# Tuning a minibinder against a glutathione-dependent peroxiredoxin

An arginine sits on a helix of our target, a glutathione-dependent peroxiredoxin, with a leucine and a methionine right after it. This mix of charge and grease forms one part of the binding site, and the loop at the start of the chain forms another.

Target sequence: MLDRQIPDVTLKTRVRDDSLGGDNPFAWQDFKVRDAFAGKTVVLFSLPGAFTPTCSNEQCPAFERYYDDLRAAGADEVYCIAVNDAFVMYQWGKNLGLSNIKLLPDGSGAFTRLMGMLINKDHLGFGMRSWRYAAIIKDNHVAAWFEEPGINDAGTDEDPYGETSPENVLAALRQP

Our starting minibinder has 64 residues: MKEGLTPEEKEVAKALIEYFEERTEEAYEKFMKKAKELLKKLGIYEEFNGSNRAIILYFEELAQ

Predicted starting complex, target first:
């Protein structure tokens, strides 16, 4: 496997800070991906977008259910990244009732493009989005890679989900 | 890297490896430029239908 360092990208997140008061107690916060992942074993999964059916009904909830097992197997953090802005990602996480999975807004698509996973989904009116993948990342280097079959820019996918399941990631984490 | 690659294929494969290791905009653009130039020279660029992902996969196979 080729050595695959993750991109040195800063994501623009919004975080709740109740000390700000008022009707909008949120502040912008830079998330420097490599700094956040340094020295850690991180599980990262990506999907076509917040609020879409497979993402909302299957993949993200499954990672939430497997969170404790993933932690026990050595994951320090579990992140979901998507090409959506921070406002969308916040509302999506709230809608799903996530307690453990952390959502990363790649609204510009820069992280996803530099991972080589940015694809055209104009056939759905989505614009540029992520193909579905998962990875185990150790100290900013990809240690295991999971990708749904049939990646294309032709709009002929059926939004596959299987290879990027938490079961497959967990099995890989448990291998020496 | 596959055995039997031409010097030009090796150059593009090396640029891909650099892109994977560095993951910077500069390394990505350098690889992509070299990849597209080679595919056009070989007369197969249009077969990729404008898909940068397909181009990456093609050269990733060569670089393994």
């Amino acid at each position: 496997m080729l050595d695959r360092q993750i991109p040195d990208v800063t994501l623009k997140t919004r975080v709740r800070d109740d000390s700000l008061g008022g009707d909008n107690p949120f502040a912008w916060q830079d998330f420097k991906v490599r700094d956040a992942f340094a020295g850690k074993t991180v599980v990262l999964f990506s999907l076509p977008g917040a609020f879409t059916p497979t993402c909302s009904n299957e993949q993200c909830p499954a990672f939430e259910r497997y969170y404790d097992d993933l932690r026990a197997a050595g994951a320090d953090e579990v992140y979901c990244i998507a090409v959506n802005d921070a406002f969308v990602m916040y509302q999506w996480g709230k809608n799903l009732g996530l307690s453990n999975i952390k959502l990363l807004p790649d609204g510009s698509g820069a992280f996803t493009r530099l991972m080589g996973m940015l694809i055209n989904k104009d056939h759905l009116g989505f614009g540029m989005r992520s193909w579905r993948y998962a990875a185990i990342i150790k100290d900013n280097h990809v240690a295991a890679w999971f990708e749904e079959p049939g990646i294309n820019d032709a709009g002929t996918d059926e939004d596959p989900y299987g290879e990027t399941s938490p079961e497959n990631v967990l099995a890989a984490l448990r291998q020496p | 890297m596959k055995e039997g690659l031409t010097p030009e294929e090796k150059e593009v494969a090396k640029a891909l490896i650099e892109y994977f290791e560095e993951r910077t905009e500069e390394a990505y653009e350098k690889f992509m430029k070299k990849a597209k130039e080679l595919l056009k020279k070989l007369g197969i660029y249009e077969e990729f239908n404008g898909s940068n992902r397909a181009i990456i996969l093609y050269f990733e196979e060569l670089a393994q």

The binder's first helix ends against the target's L2 to Q5, its second faces the target's R113 and L114, and its fourth reaches toward the target's G116 and E147. Each step tests a mutation on the baseline, the best design so far. All structures and changes in binding here are computed, not measured.

## Step 1: E21K

The binder's E21, in helix 1, hydrogen bonds through its backbone to the target's Q5 and sits near the target's acidic D3. The E21K variant is a keeper, predicted to bind the target better. K21 retains the backbone bond and forms no salt bridge, so the gain probably comes from removing repulsion with D3. E21K joins the baseline.

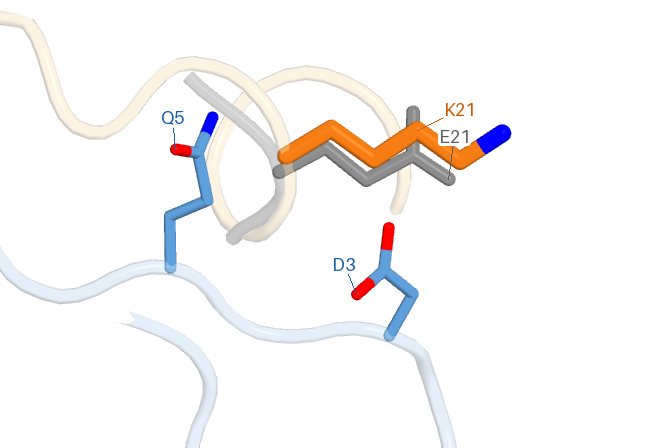
E21K near the target's D3 and Q5, with the old side chain in gray, the new one in orange and target residues in blue. Only one of the repeated predictions is pictured each time, with dashes for its possible hydrogen bonds; the text counts only contacts that most of the models share.

## Step 2: E25K

In helix 2, the binder's E25 forms a salt bridge with the target's R113. Following E25K, predicted binding is far weaker. The variant has no reliable docked structure to inspect, but putting a positive charge opposite an arginine likely turns attraction into repulsion. E25 stays.

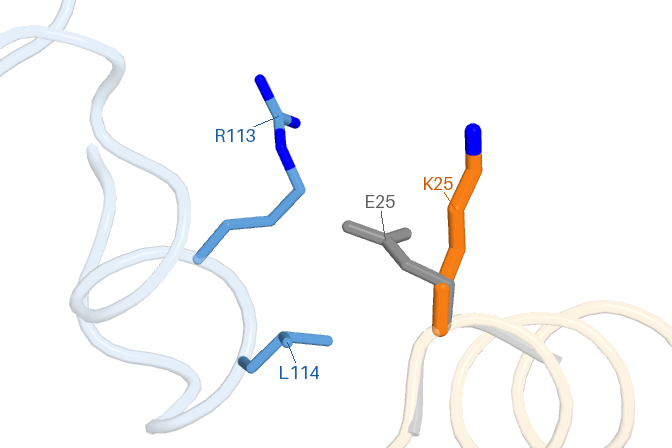
E25K beside the target's R113 and L114.

## Step 3: Y19R

The binder's Y19, in helix 1, rests on the target's L114 and hydrogen bonds to its backbone. With Y19R, the binder is expected to bind much less avidly, and its position on the target becomes uncertain. Arginine may be a poor substitute for a ring against leucine, and it brings positive charge toward the target's R113. We keep Y19.

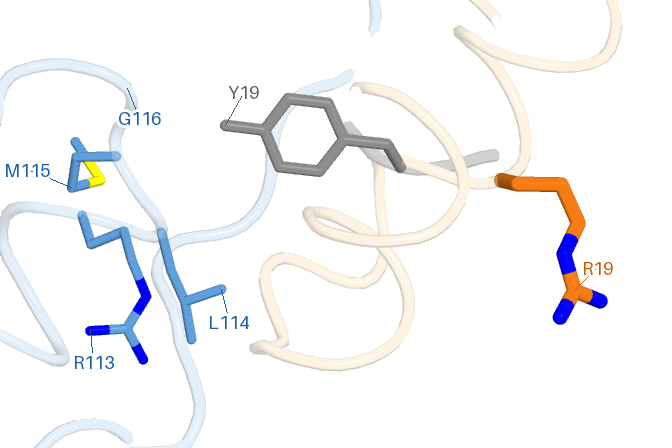
Y19R laid onto the earlier design's pose, with the target's R113 to G116.

## Step 4: F20W

Next door, the binder's F20 lies against the target's L2 and R4, and its backbone pairs with that of Q5. The F20W variant is one to drop, with far worse predicted binding. No convincing complex emerges. Tryptophan is still aromatic, so its larger ring may simply not fit here.

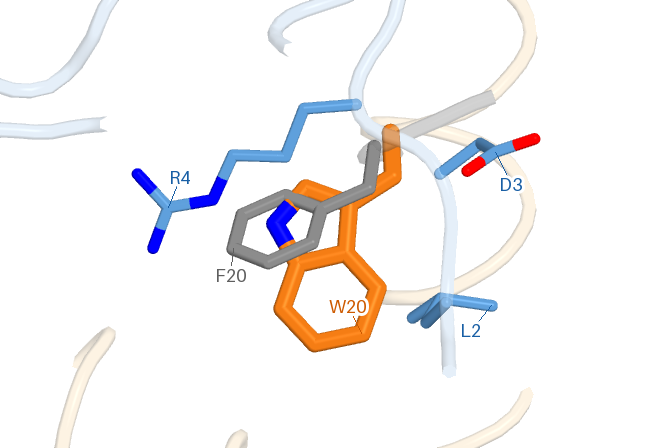
F20W with the target's L2, D3 and R4.

## Step 5: E29D

The binder's E29, a turn along helix 2 from E25, makes no consistent contact with the target. Following E29D, the modelled binder holds on more strongly. D29 joins E25 in a salt bridge to the target's R113. The charge is unchanged, so the shorter side chain probably just places it better. The baseline is now E21K+E29D.

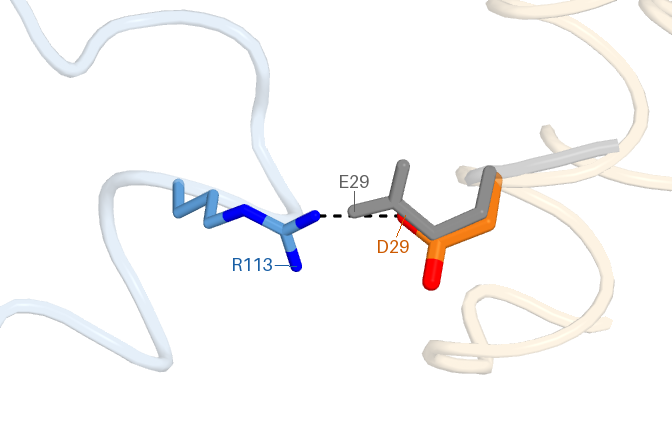
E29D and the target's R113.

## Step 6: A63S

Near the end of helix 4, the binder's A63 only grazes the target's L2. With A63S, the prediction is for less avid binding. Serine makes the same faint contact, so the interface offers little explanation, though serine is more polar than alanine and less at home in a helix. A63 stays.

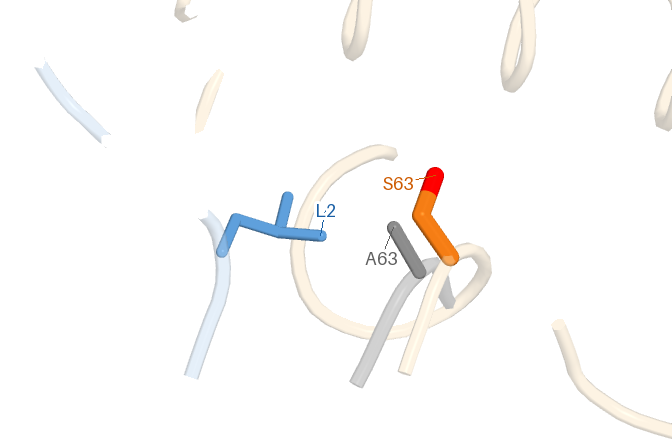
A63S near the target's L2.

## Step 7: F20E

This mutation puts an acid in place of the binder's F20, whose ring covers the target's L2 and R4. The F20E variant is predicted to bind far worse, and we drop it.

E20 leans on R4 and forms a salt bridge with it, but loses L2 and the backbone bond to Q5. The binder's K21 and R23 also let go of Q5, and its D29 leaves R113, although R23 gains a backbone bond to the target's D8. A new charge pair apparently cannot replace a ring that seats the surrounding interface.

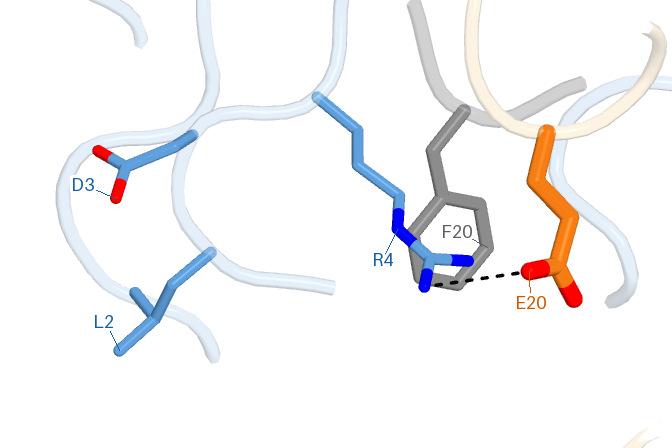
F20E with the target's L2, D3 and R4.

## Step 8: A63E

Here the binder's A63, just within reach of the target's L2, becomes glutamate. Following A63E, computed binding is much weaker. E63 does press against L2, but more contact need not be better contact: a charged group is probably a poor neighbor for leucine. The baseline is unchanged.

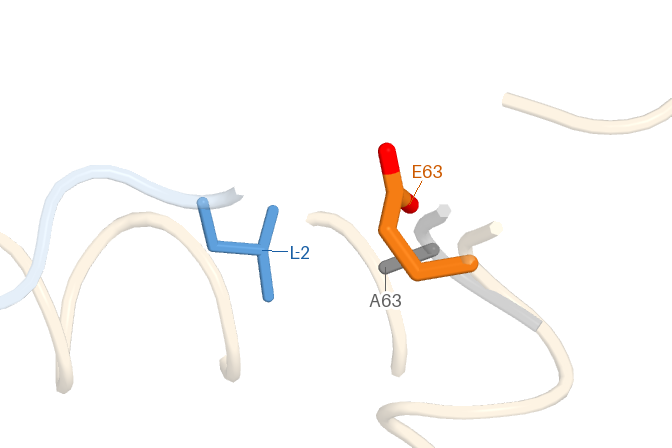
A63E near the target's L2.

## Step 9: F20D

Aspartate now replaces the binder's F20 and the ring it lays on the target's L2 and R4. With F20D, the binder is expected to bind far less avidly. Its placement is too uncertain to read contacts from. Together with the tryptophan and glutamate variants, this suggests that the spot needs a nonpolar side chain of about phenylalanine's size. F20 stays.

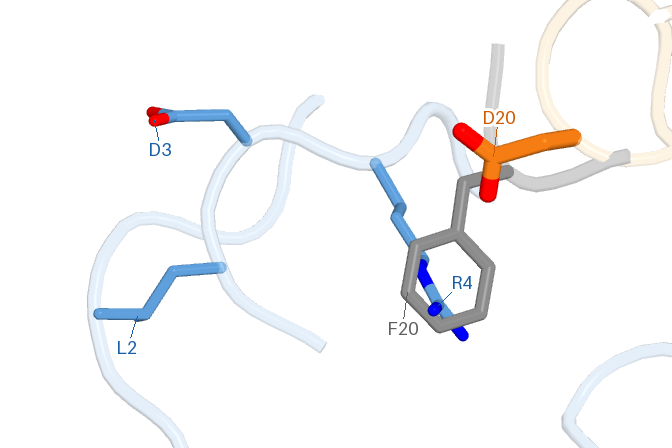
F20D with the target's L2, D3 and R4.

## Step 10: I56A

The binder's I56, in helix 4, brushes the target's G116. The I56A variant is predicted to bind worse, so it goes. A56 has no lasting contact with the target. So light a touch hardly explains the loss, and isoleucine's bulk may also support the binder's own fold.

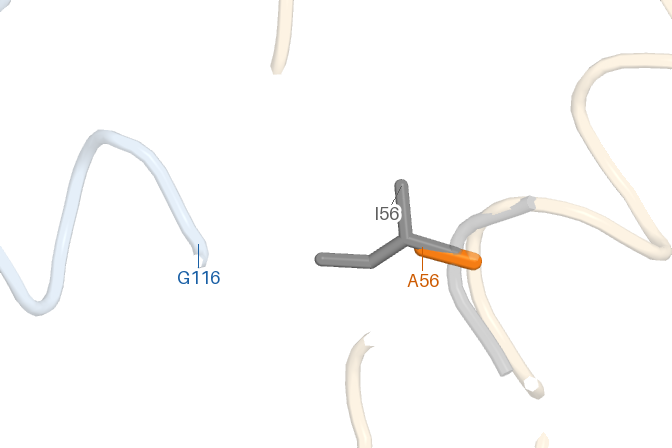
I56A near the target's G116.

## Step 11: I56T

Threonine is branched like the binder's I56, which lightly touches the target's G116, but is smaller and polar. Following I56T, predicted binding is far weaker. T56 also falls out of contact. Since it fares worse than alanine, polarity or poorer helix formation may add to the cost of lost bulk. We keep I56.

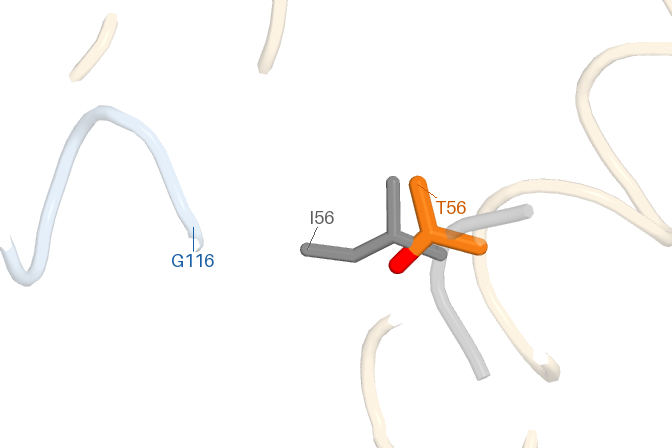
I56T near the target's G116.

## Step 12: R23G

The binder's R23 sits in the loop after helix 1. It lies along the target's Q5, I6 and P7 and hydrogen bonds to the backbones of Q5 and L114. With R23G, the binder is predicted to bind far more avidly.

The backbone of G23 now pairs with that of the target's D8. The binder's Y19 gives up its packing on L114 and gains a hydrogen bond to R4, while its E60 trades a salt bridge with R4 for contact with L2. Removing a bulky side chain plausibly lets the whole interface settle differently. The baseline becomes E21K+R23G+E29D.

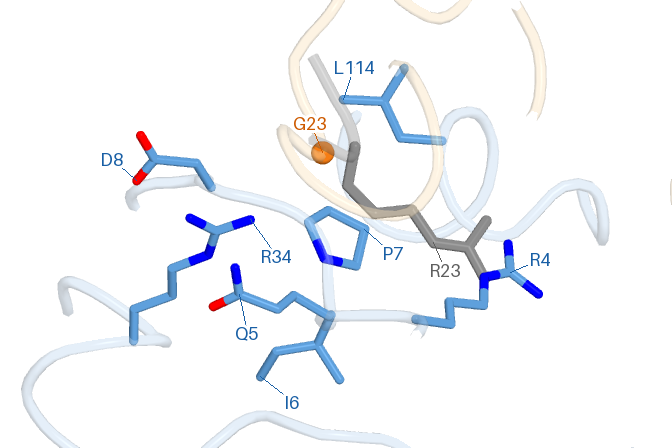
R23G with the target's R4 to D8, R34 and L114.

## Step 13: A63W

The binder's A63 still only skims the target's L2, and this time becomes tryptophan. The A63W variant is dropped for worse predicted binding. W63 and the binder's L16 both settle against L2, while its K21 switches its backbone bond from the target's Q5 to R34. The large ring may nudge the binder out of position. Neither polarity nor bulk has improved on alanine here.

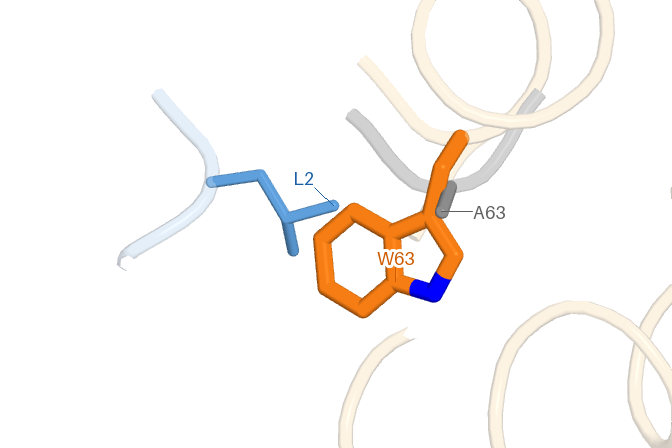
A63W near the target's L2.

## Step 14: R53H

In the current baseline, the binder's R53 in helix 4 rests on the target's M117 and I151 and forms a salt bridge with E147, though it sits near the like-charged R4. Following R53H, modelled binding is weaker. H53 still touches M117 and I151, and now packs against and hydrogen bonds to E147. A stiff polar ring may fit this partly greasy patch less comfortably. R53 stays.

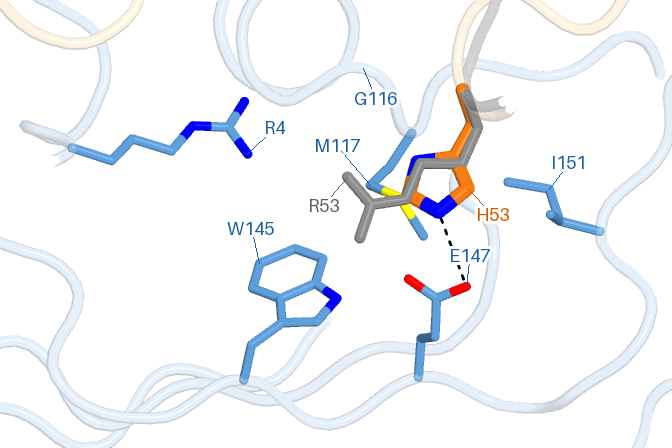
R53H with the target's R4, M117, E147 and I151.

## Step 15: G23S

The binder's G23 meets the target's D8 backbone to backbone. With G23S, the binder is expected to bind about as before, and the baseline keeps glycine. S23 exchanges the D8 bond for one to the backbone of the target's Q5. This suggests that a small side chain matters more here than glycine itself or the bond to D8.

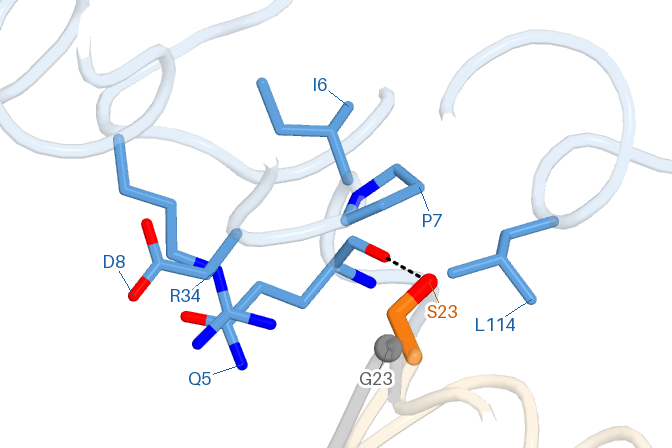
G23S with the target's Q5 to D8.

## Step 16: R53Q

Glutamine removes the charge that the binder's R53 offers the target's E147, next to M117 and I151. The R53Q variant is predicted to bind worse and is set aside.

Q53 hydrogen bonds to E147, pairs backbones with G116 and touches M117, but loses I151. Elsewhere, the binder's F20 meets the target's D3, K21 bonds to R34, and Y28 bonds to the backbone of R113. These additions do not explain the decline, and a neutral hydrogen bond to E147 again seems to bring little.

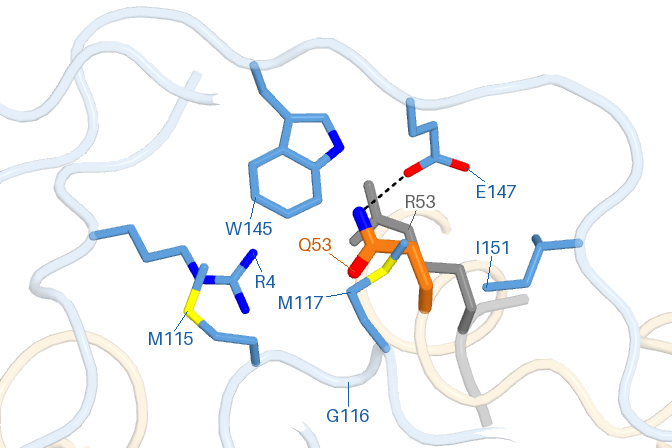
R53Q with the target's G116, M117, E147 and I151.

## Step 17: E22Q

At the end of helix 1, the binder's E22 hydrogen bonds through its backbone to the target's R34. Following E22Q, predicted binding is about as strong as before. Q22 makes the same bond, which presumably has no need of the side chain's charge. The baseline keeps E22.

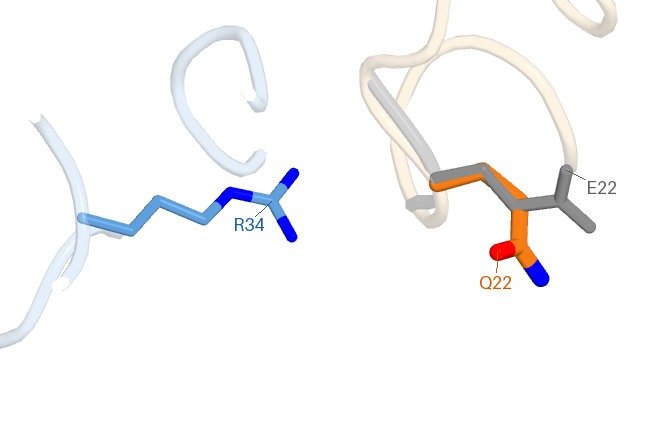
E22Q and the target's R34.

## Step 18: R53A

Alanine strips away most of the binder's R53, the side chain that reaches the target's M117, I151 and E147. With R53A, the model expects roughly unchanged binding, so R53 stays.

A53 touches only I151. The binder's Y19 regains its packing on L114 and its S51 touches and hydrogen bonds to the target's D153, while its E60 leaves L2. Those shifts, and relief from repulsion with R4, may offset the missing salt bridge. Losing the charge therefore cannot by itself explain the histidine and glutamine results.

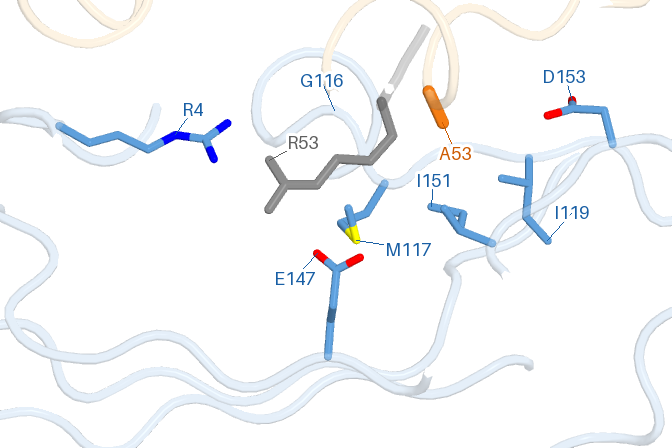
R53A with the target's R4, M117, E147, I151 and D153.

## The final design

The best design is E21K+R23G+E29D, predicted to bind far better than the start and with a confidently modelled interface.

Final sequence: MKEGLTPEEKEVAKALIEYFKEGTEEAYDKFMKKAKELLKKLGIYEEFNGSNRAIILYFEELAQ

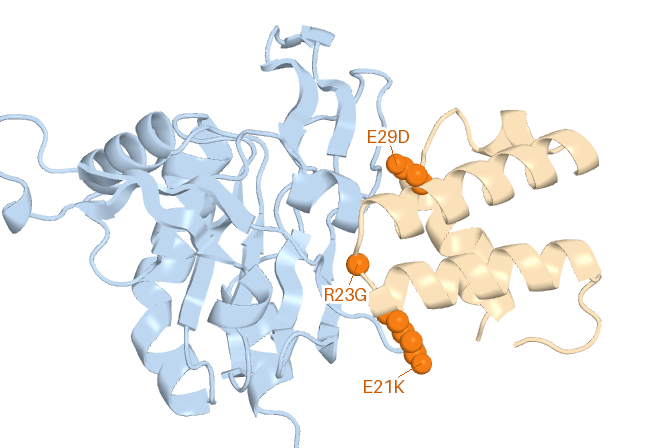
The final complex, with the target in pale blue, the binder in pale orange and the side chains that differ from the start as orange spheres.

## What this target wants

Along the target's opening loop, the predictions favor phenylalanine at binder position 20, resting on L2 and R4, and tyrosine at 19, hydrogen bonding to R4 and the backbone of L114. Binder positions 20 to 23 supply backbone bonds to the target's Q5, R34 and D8. Lysine beats glutamate at 21, near the target's D3, while 22 accepts glutamate or glutamine, and 23 does best with a small residue, glycine or serine.

Opposite the target's R113, they favor acids on the binder, glutamate at 25 and aspartate at 29, alongside Y28, which lies on R113 and L114 but was never varied. In the binder's helix 4, they favor isoleucine at 56, alanine at 63, and either arginine or alanine at 53.

The binder substitutions to avoid, by these predictions, are positive charge at 19 or 25, an acid or a larger ring at 20, histidine or glutamine at 53, smaller or polar residues at 56, and polar or bulky ones at 63.